# Fitting an antibody to a NifU domain, step by step

The surface this antibody covers is largely helical and rich in charge, with acidic and basic side chains surrounding a tyrosine and a phenylalanine. It belongs to the NIF system FeS cluster assembly NifU N-terminal domain-containing protein from candidate bacterial phyla, and the sequence here may be just one domain.

Target: MKKEEIKKFLIKIQKEQHKIIDKFNISIEGSVCDTSSKFKDVISFYILNENGIIKDISGKCGPCDPYAYITINILSKILKGLKLKDIRLDNDEIYKRFVRELGTEMDDDMRFHFETILKIVQEKVTS

Starting antibody Fv, heavy and light variable domains: VH: EVKLVESGGDLVKPGGSLKLSCAASGFRFSVYWMSWVRQTPDKRLEWVATIDLDGSDTYYPDSVKGRFTISRDNAKNTLYLQIDSLKSEDTAIYFCARGLSYSVMDYWGQGTSVTVSS VL: DIVMTQSPATLSVTPGDRVSLSCRASQTIRDYLHWYQQKSHESPRLLIKFADELQSGIPSRFSGSGSGSDFTLSINSVEPEDVGVYYCQNSYNGILTFGGGTKLEIK

In silico complex, binder last:
Amino acid sequence: MKKEEIKKFLIKIQKEQHKIIDKFNISIEGSVCDTSSKFKDVISFYILNENGIIKDISGKCGPCDPYAYITINILSKILKGLKLKDIRLDNDEIYKRFVRELGTEMDDDMRFHFETILKIVQEKVTS
Amino acid sequence: EVKLVESGGDLVKPGGSLKLSCAASGFRFSVYWMSWVRQTPDKRLEWVATIDLDGSDTYYPDSVKGRFTISRDNAKNTLYLQIDSLKSEDTAIYFCARGLSYSVMDYWGQGTSVTVSS
Amino acid sequence: DIVMTQSPATLSVTPGDRVSLSCRASQTIRDYLHWYQQKSHESPRLLIKFADELQSGIPSRFSGSGSGSDFTLSINSVEPEDVGVYYCQNSYNGILTFGGGTKLEIK
Repeated sequence: MKKEEIKKFLIKIQKEQHKIIDKFNISIEGSVCDTSSKFKDVISFYILNENGIIKDISGKCGPCDPYAYITINILSKILKGLKLKDIRLDNDEIYKRFVRELGTEMDDDMRFHFETILKIVQEKVTS
Repeated sequence: EVKLVESGGDLVKPGGSLKLSCAASGFRFSVYWMSWVRQTPDKRLEWVATIDLDGSDTYYPDSVKGRFTISRDNAKNTLYLQIDSLKSEDTAIYFCARGLSYSVMDYWGQGTSVTVSS
Repeated sequence: DIVMTQSPATLSVTPGDRVSLSCRASQTIRDYLHWYQQKSHESPRLLIKFADELQSGIPSRFSGSGSGSDFTLSINSVEPEDVGVYYCQNSYNGILTFGGGTKLEIK
């Protein structure tokens, strides 16, 4: 993504005021280390699972790489309503929803964060 | 510039083995799904393997499962396909393909030819 | 397995024609349908993903439509460089299957 697209998205996310959900029964924590960056981003997701469906979800990281921040916020939007058992099987649907929400195809840095963070969620939810 | 260059195709006998390679450049190889797709002499396209970013998950159709092994070396930007117990129906041009997702392939190499003949 | 059926097998057209290529799945595949073009002696090129999303760098004369089991690739004004074989690809349930192709020719 170009710098202008990143700034525009960060402003959009701030206006939407994402906060940690009050009620959840799954907590996920992981870390992302981009090989082109020396930063290790600690990320968290909080999920309300009701009857195998993601009823609500929020993500947290901070301070984070802008790509990680964007990824967590978009995933929190698009994973809501999906069945937990299907998250690993729905890679194409999640990819489609992610690119649609982003408004553009992922560059390689965004792709690294998307694939890495999604895999953390998928592994923790299905283990 | 994205480039995918396949190599290792050959004329082989039934029951033999072959290892195909695909050299990738012009993009961050380690963050893409990669696939092998073959085109048989009748021009049909057949998916044969997909591998995730770090190689921990691999996927095959039933028709090749157990005989084909996809692998990758992210340090060398290289994708591999090991083909064992070769059959005449494995005769095809084998394409390496970069995946935008598990199944959506946005760049294909030029292919390498495998011929299985007695 | 999900069988993808393309019709017609060959389509002969005059430059400037509007054409439609059909792809039918043996069961519903939602919008998990992608289109590729293969010109003579070349590798396939992605045209359309998820039934109707035009890939970056593909001319706007190409468009896709349909969902469920019936899909169409349209070219609103065929150009001579569009000669080639067009394949649809299903990805529903993680098994990738291709149609048999439609060959587009110039009269």

All structures and binding changes here are computed, not measured. Numbering runs sequentially along each chain. Antibody residues are labelled heavy or light, and all others belong to the target. Each step mutates the parent sequence, meaning the best design so far.

## Step 1: Heavy L53M/S101E

Heavy Leu53, in CDR-H2, rests against Glu115. Heavy Ser101, in CDR-H3, hydrogen-bonds to Asp92 and touches Tyr95. Swapped into the parent sequence, L53M/S101E is predicted to impair binding severely, and it is dropped.

No reliable pose emerges. A glutamate beside Asp92 could cause charge repulsion, although the methionine may also contribute.

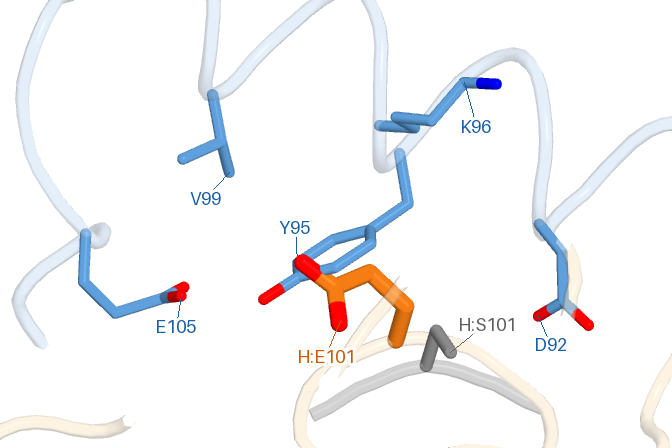
Heavy S101E overlaid on the parent pose near Asp92 and Tyr95, with the old side chain gray, the new one orange and target residues blue. These views use one predicted model apiece and draw its polar contacts as dashes; the text follows the consensus of the predictions, so the two can differ.

## Step 2: Heavy D54Y/S101M

Heavy Asp54, in CDR-H2, forms a salt bridge with Lys119, while heavy Ser101 bonds to Asp92. The short version for D54Y/S101M: worse predicted binding, so the parent sequence stays.

Heavy Tyr54 lies against Lys119, and heavy Met101 against Asp92 and Tyr95. Replacing two polar interactions with simple packing probably costs more than a new bridge from light Lys49 to Glu105 returns.

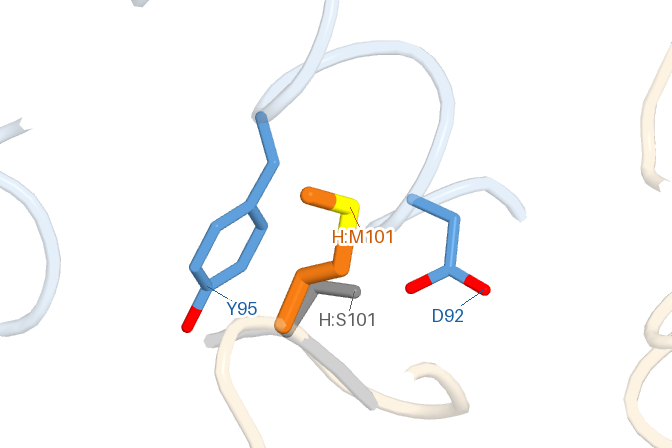
Heavy S101M beside target Asp92 and Tyr95.

## Step 3: Heavy V31A/light F50M

Heavy Val31, in CDR-H1, nestles against Arg111 and Phe112. Light Phe50, in CDR-L2, covers Asp92, Tyr95 and Lys96. When the pair is evaluated for binding, the computed call is strongly unfavorable, and neither mutation is kept.

The variant cannot be placed with confidence. Shrinking a valine and removing an aromatic ring plausibly weakens packing at two sites at once.

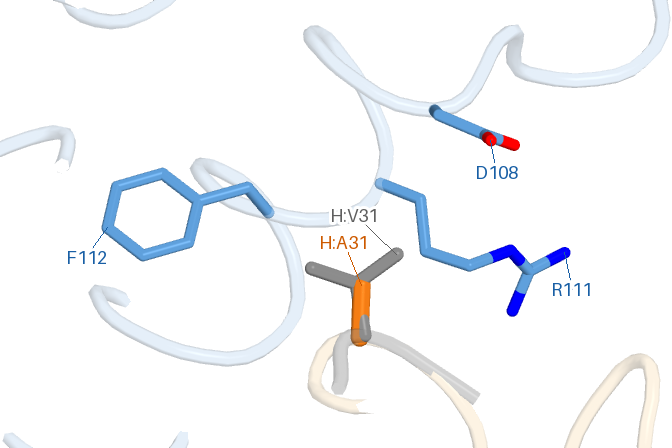
Heavy V31A on the parent pose, with target Asp108, Arg111 and Phe112.

## Step 4: Heavy R28T/Y32K

Both positions sit in CDR-H1. Heavy Arg28 bridges to Asp34 and Asp109, hydrogen-bonds with Thr35 and Asp108, and touches Phe112. Heavy Tyr32 bonds to Asp108 and leans on Arg111. Taken as a whole, the variant is expected to bind far less tightly than the parent sequence, which stands.

Its pose is uncertain. The mutations could disturb much of this loop's network, and the lysine would bring positive charge near Arg111.

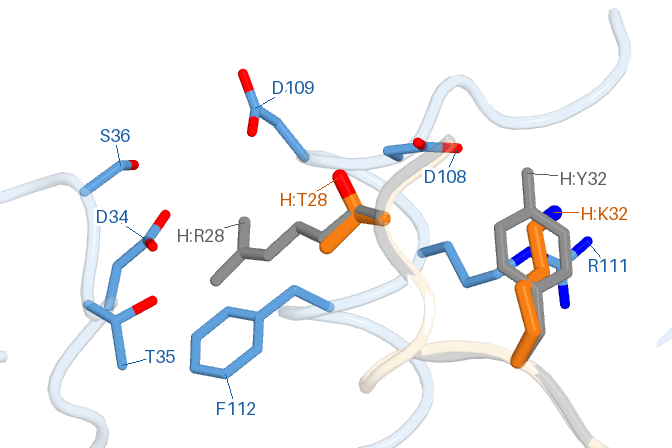
Heavy R28T/Y32K on the parent pose, near target Asp34, Asp108, Asp109 and Arg111.

## Step 5: Heavy R28T/light I95P

Heavy Arg28 reaches Asp34 and Asp109, whereas light Ile95, in CDR-L3, has no lasting contact with the target. Introduced together, the mutations sharply reduce modelled binding and are discarded.

There is no dependable structure to inspect. Proline might distort CDR-L3, but its effect cannot be separated from the loss of the arginine.

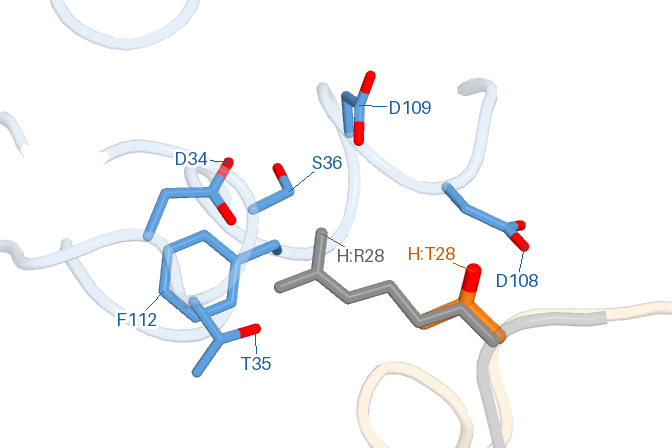
Heavy R28T on the parent pose, among target Asp34, Asp108, Asp109 and Phe112.

## Step 6: Light R30Y/E53P

Light Arg30, in CDR-L1, pairs with Glu93, and light Glu53, in CDR-L2, only grazes Lys96. In brief, R30Y/E53P gives much worse predicted binding, leaving the parent sequence unchanged.

The model settles on no clear pose. Tyrosine cannot make the salt bridge, and proline may strain the loop carrying light Phe50.

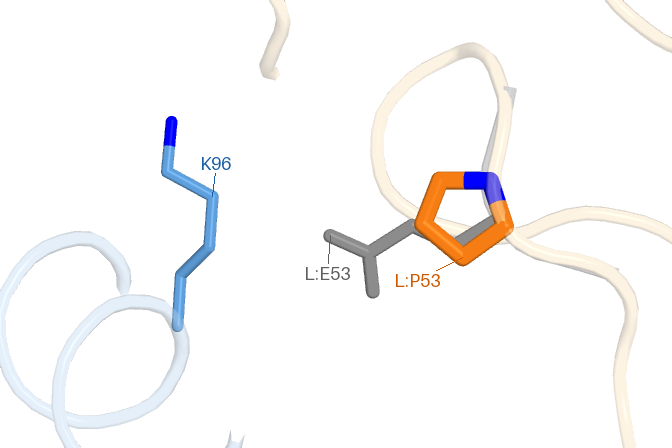
Light E53P on the parent pose, next to target Lys96.

## Step 7: Heavy L100I/light Y32K

Heavy Leu100, in CDR-H3, touches Tyr95 and Glu105 and makes a backbone hydrogen bond with Arg111. Light Tyr32, in CDR-L1, hydrogen-bonds to Glu93. The computed verdict on binding is favorable, and this variant becomes the parent sequence.

Light Lys32 now forms a salt bridge with Glu93, though it also sits near the positive Lys96. Heavy Ile100 keeps Tyr95 and Arg111 but loses Glu105. The new charge pair is a plausible source of the gain, but neither mutation is tested alone.

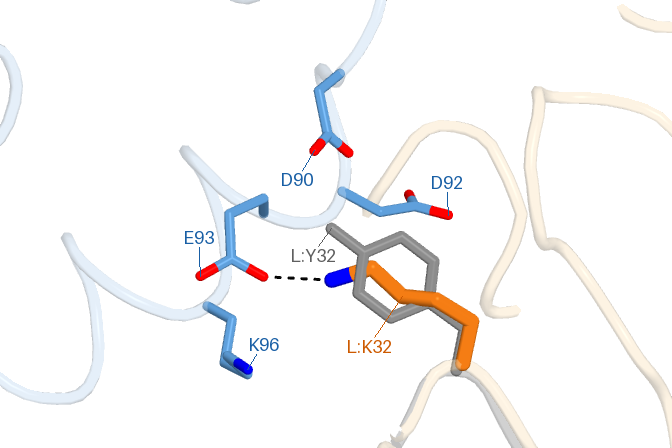
Light Y32K with target Asp90, Asp92, Glu93 and Lys96.

## Step 8: Heavy R28T/light R30G

In the new parent sequence, heavy Arg28 bridges to Asp109 and light Arg30 to Asp90. By prediction, the double mutant may well bind far less tightly, so it is set aside.

No trustworthy pose results. Removing salt bridges from both chains together may leave too little to orient the antibody.

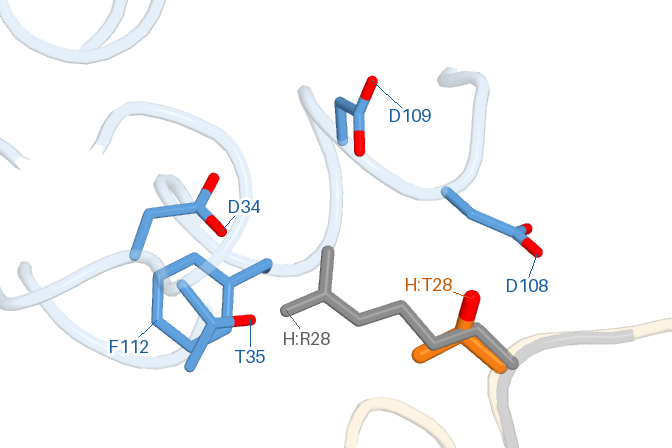
Heavy R28T on the parent pose, facing target Asp34, Asp108 and Asp109.

## Step 9: Heavy I100L/Y102P

Heavy Ile100 contacts Tyr95 and Arg111, and its CDR-H3 neighbor, heavy Tyr102, makes a backbone hydrogen bond with Asp92. Placed in the parent sequence, I100L/Y102P boosts predicted binding, and both mutations carry forward.

The restored leucine regains Glu105, heavy Pro102 fits against Asn91 and Asp92, and heavy Ser101 adds packing on Asp92. A closer fit, and perhaps a stiffer loop, seem to outweigh the lost polar contacts, including heavy Asp57's bridge to Arg88.

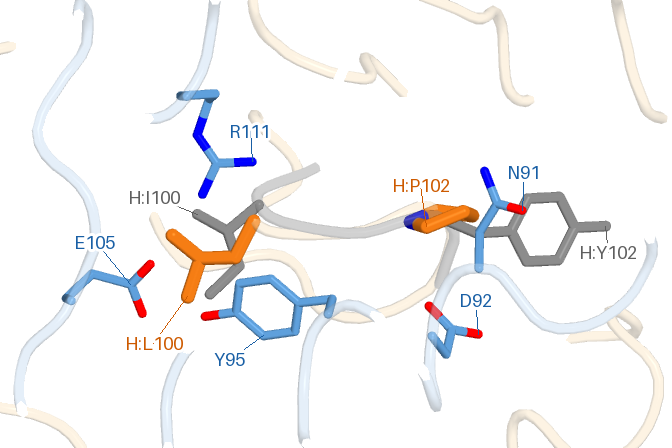
Heavy I100L/Y102P with target Asn91, Asp92, Tyr95, Glu105 and Arg111.

## Step 10: Heavy R28T/V31I

Heavy Arg28 pairs with Asp34 and Asp109, while heavy Val31 sits against Asp108, Arg111 and Phe112. The upshot for R28T/V31I: much weaker expected binding, and the pair is rejected.

The binding geometry is unresolved. Isoleucine may crowd a spot that suits valine, though the threonine could share the blame.

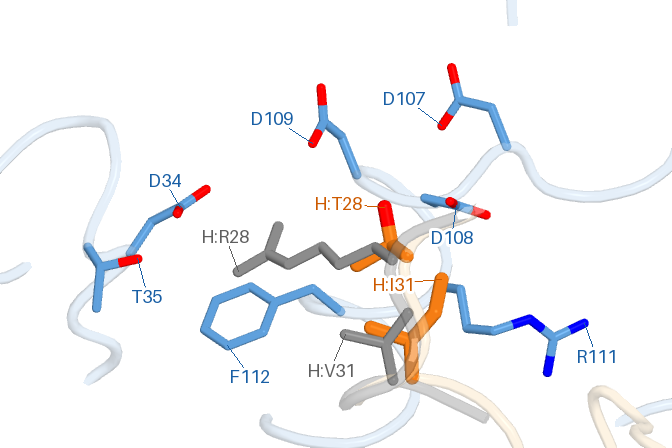
Heavy R28T/V31I on the parent pose, near target Asp34, Asp108, Arg111 and Phe112.

## Step 11: Heavy S103T/light E53R

Heavy Ser103, in CDR-H3, holds Asp92 through side-chain and backbone hydrogen bonds. Light Glu53 now bridges to Arg100. Assessed for binding, the pair draws a strongly unfavorable prediction and goes no further.

With no convincing pose, the cause is open. Arginine would likely repel Arg100, and threonine's extra methyl may disturb the fit around Asp92.

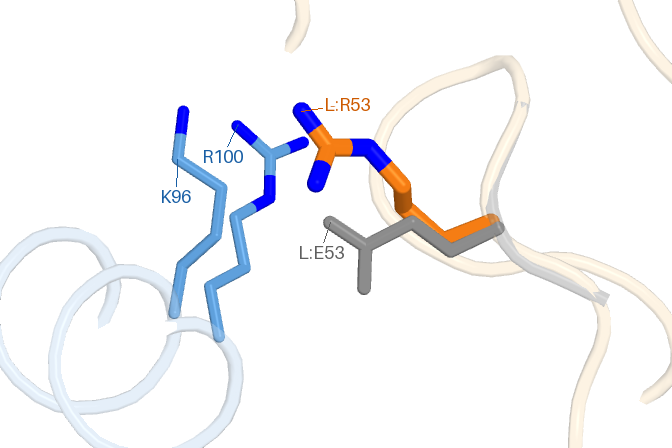
Light E53R on the parent pose, with target Lys96 and Arg100.

## Step 12: Heavy D52E/P102K

Heavy Asp52, in CDR-H2, bridges to Lys119, and heavy Pro102 lies on Asn91 and Asp92. This variant is expected to bind less tightly than the parent sequence, which is retained.

Heavy Glu52 keeps the bridge, while heavy Lys102 trades proline's packing for a backbone bond to Asp92. Hydrogen bonds vanish between heavy Trp33 and Glu115, heavy Ser56 and Lys119, and heavy Ser103 and Asp92 (the backbone one). The longer side chains probably nudge their neighbors out of place.

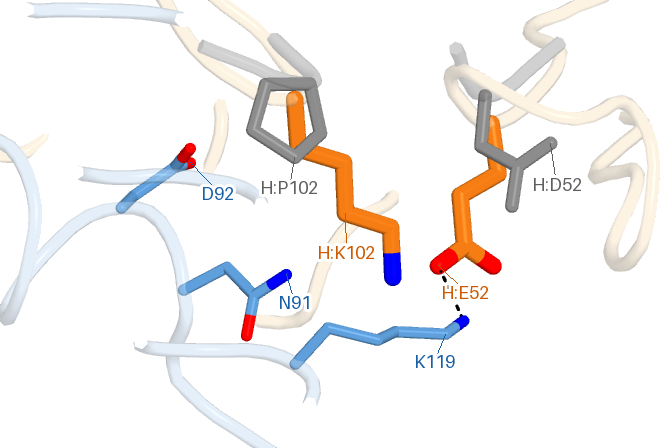
Heavy D52E/P102K with target Asn91, Asp92 and Lys119.

## Step 13: Heavy R28T/light E53M

Heavy Arg28 bridges to Asp34 and Asp109 and contacts Asp108 and Phe112. Light Glu53 pairs with Arg100. Swapped in together, the mutations improve predicted binding, giving a new parent sequence.

Heavy Thr28 now engages only Asp108, adding a side-chain hydrogen bond, and light Met53 lies along Arg100. Both give up salt bridges, so the contacts do not fully explain the gain. The earlier losses with heavy R28T may reflect its partner mutations or the surrounding sequence, or the methionine may offset a cost here.

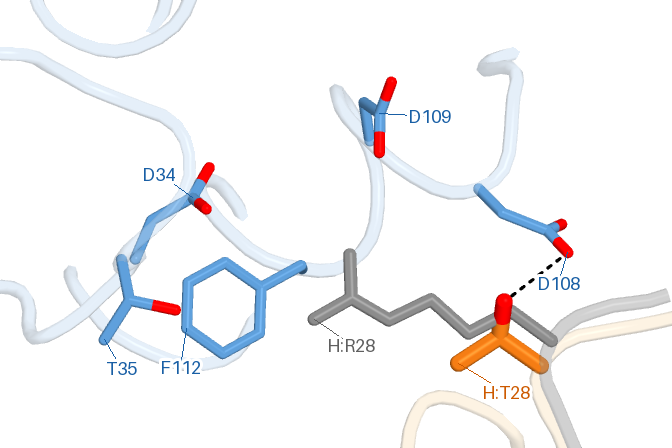
Heavy R28T with target Asp34, Thr35, Asp108, Asp109 and Phe112.

## Step 14: Heavy G99M/S103T

In CDR-H3, heavy Gly99 just brushes Arg111, and heavy Ser103 bonds to Asp92. The short version for G99M/S103T: worse modelled binding, so neither is adopted.

Heavy Met99 adds bulk but still hardly reaches Arg111. Heavy Thr103 keeps the side-chain bond to Asp92 but loses the backbone one, and heavy Trp33 no longer touches Asn91. This suggests the loop has little room to spare.

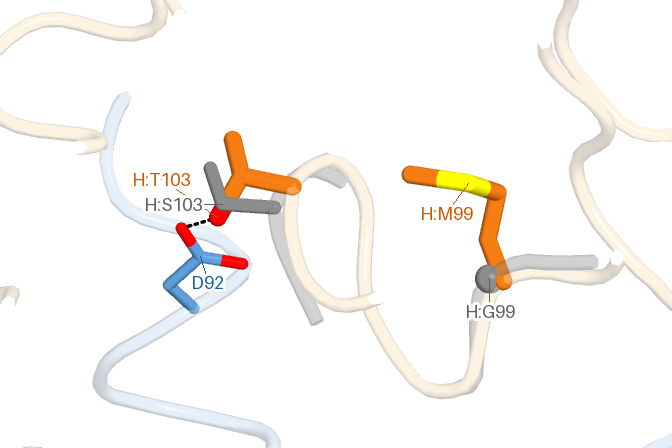
Heavy G99M/S103T beside target Asp92.

## The resulting design

The best design comes from step 13, and its predicted binding is far better than the start's. It carries heavy R28T/Y102P and light Y32K/E53M.

Final sequence: VH: EVKLVESGGDLVKPGGSLKLSCAASGFTFSVYWMSWVRQTPDKRLEWVATIDLDGSDTYYPDSVKGRFTISRDNAKNTLYLQIDSLKSEDTAIYFCARGLSPSVMDYWGQGTSVTVSS VL: DIVMTQSPATLSVTPGDRVSLSCRASQTIRDKLHWYQQKSHESPRLLIKFADMLQSGIPSRFSGSGSGSDFTLSINSVEPEDVGVYYCQNSYNGILTFGGGTKLEIK

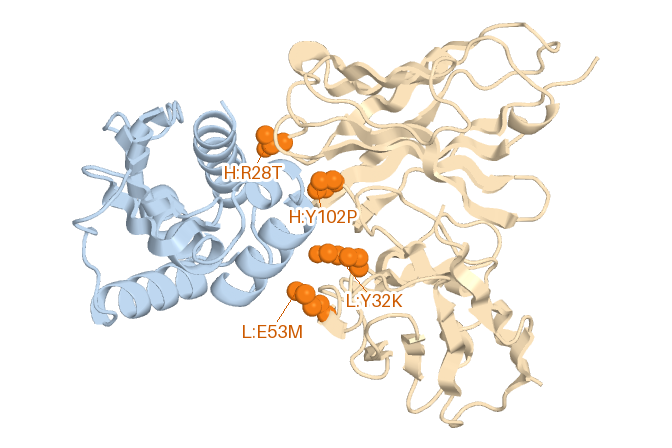
The final complex, with the target pale blue, the antibody pale orange and side chains that differ from the start as orange spheres.

## What this target wants

The predictions favor a compact CDR-H3 over Asp92 and Tyr95: leucine at heavy 100, small hydrogen-bonding serines at heavy 101 and 103, and proline at heavy 102. Light Phe50 adds an aromatic face to the same patch. Nearby, they favor lysine at light 32 for Glu93 and accept methionine at light 53 against Arg100.

Around Asp108, Arg111 and Phe112, the preferred design uses hydroxyls from heavy Thr28 and Tyr32, plus the modest bulk of heavy Val31. Heavy Trp33 and Leu53 meet Glu115, while short acidic side chains at heavy 52 and 54 hold Lys119.

Because the mutations come in pairs, single-position lessons remain inferences. Still, the predictions argue against an acid beside Asp92, positive charge facing Arg100 or Arg111, thinner packing on the target's aromatic residues, and extra bulk at the small positions of CDR-H3.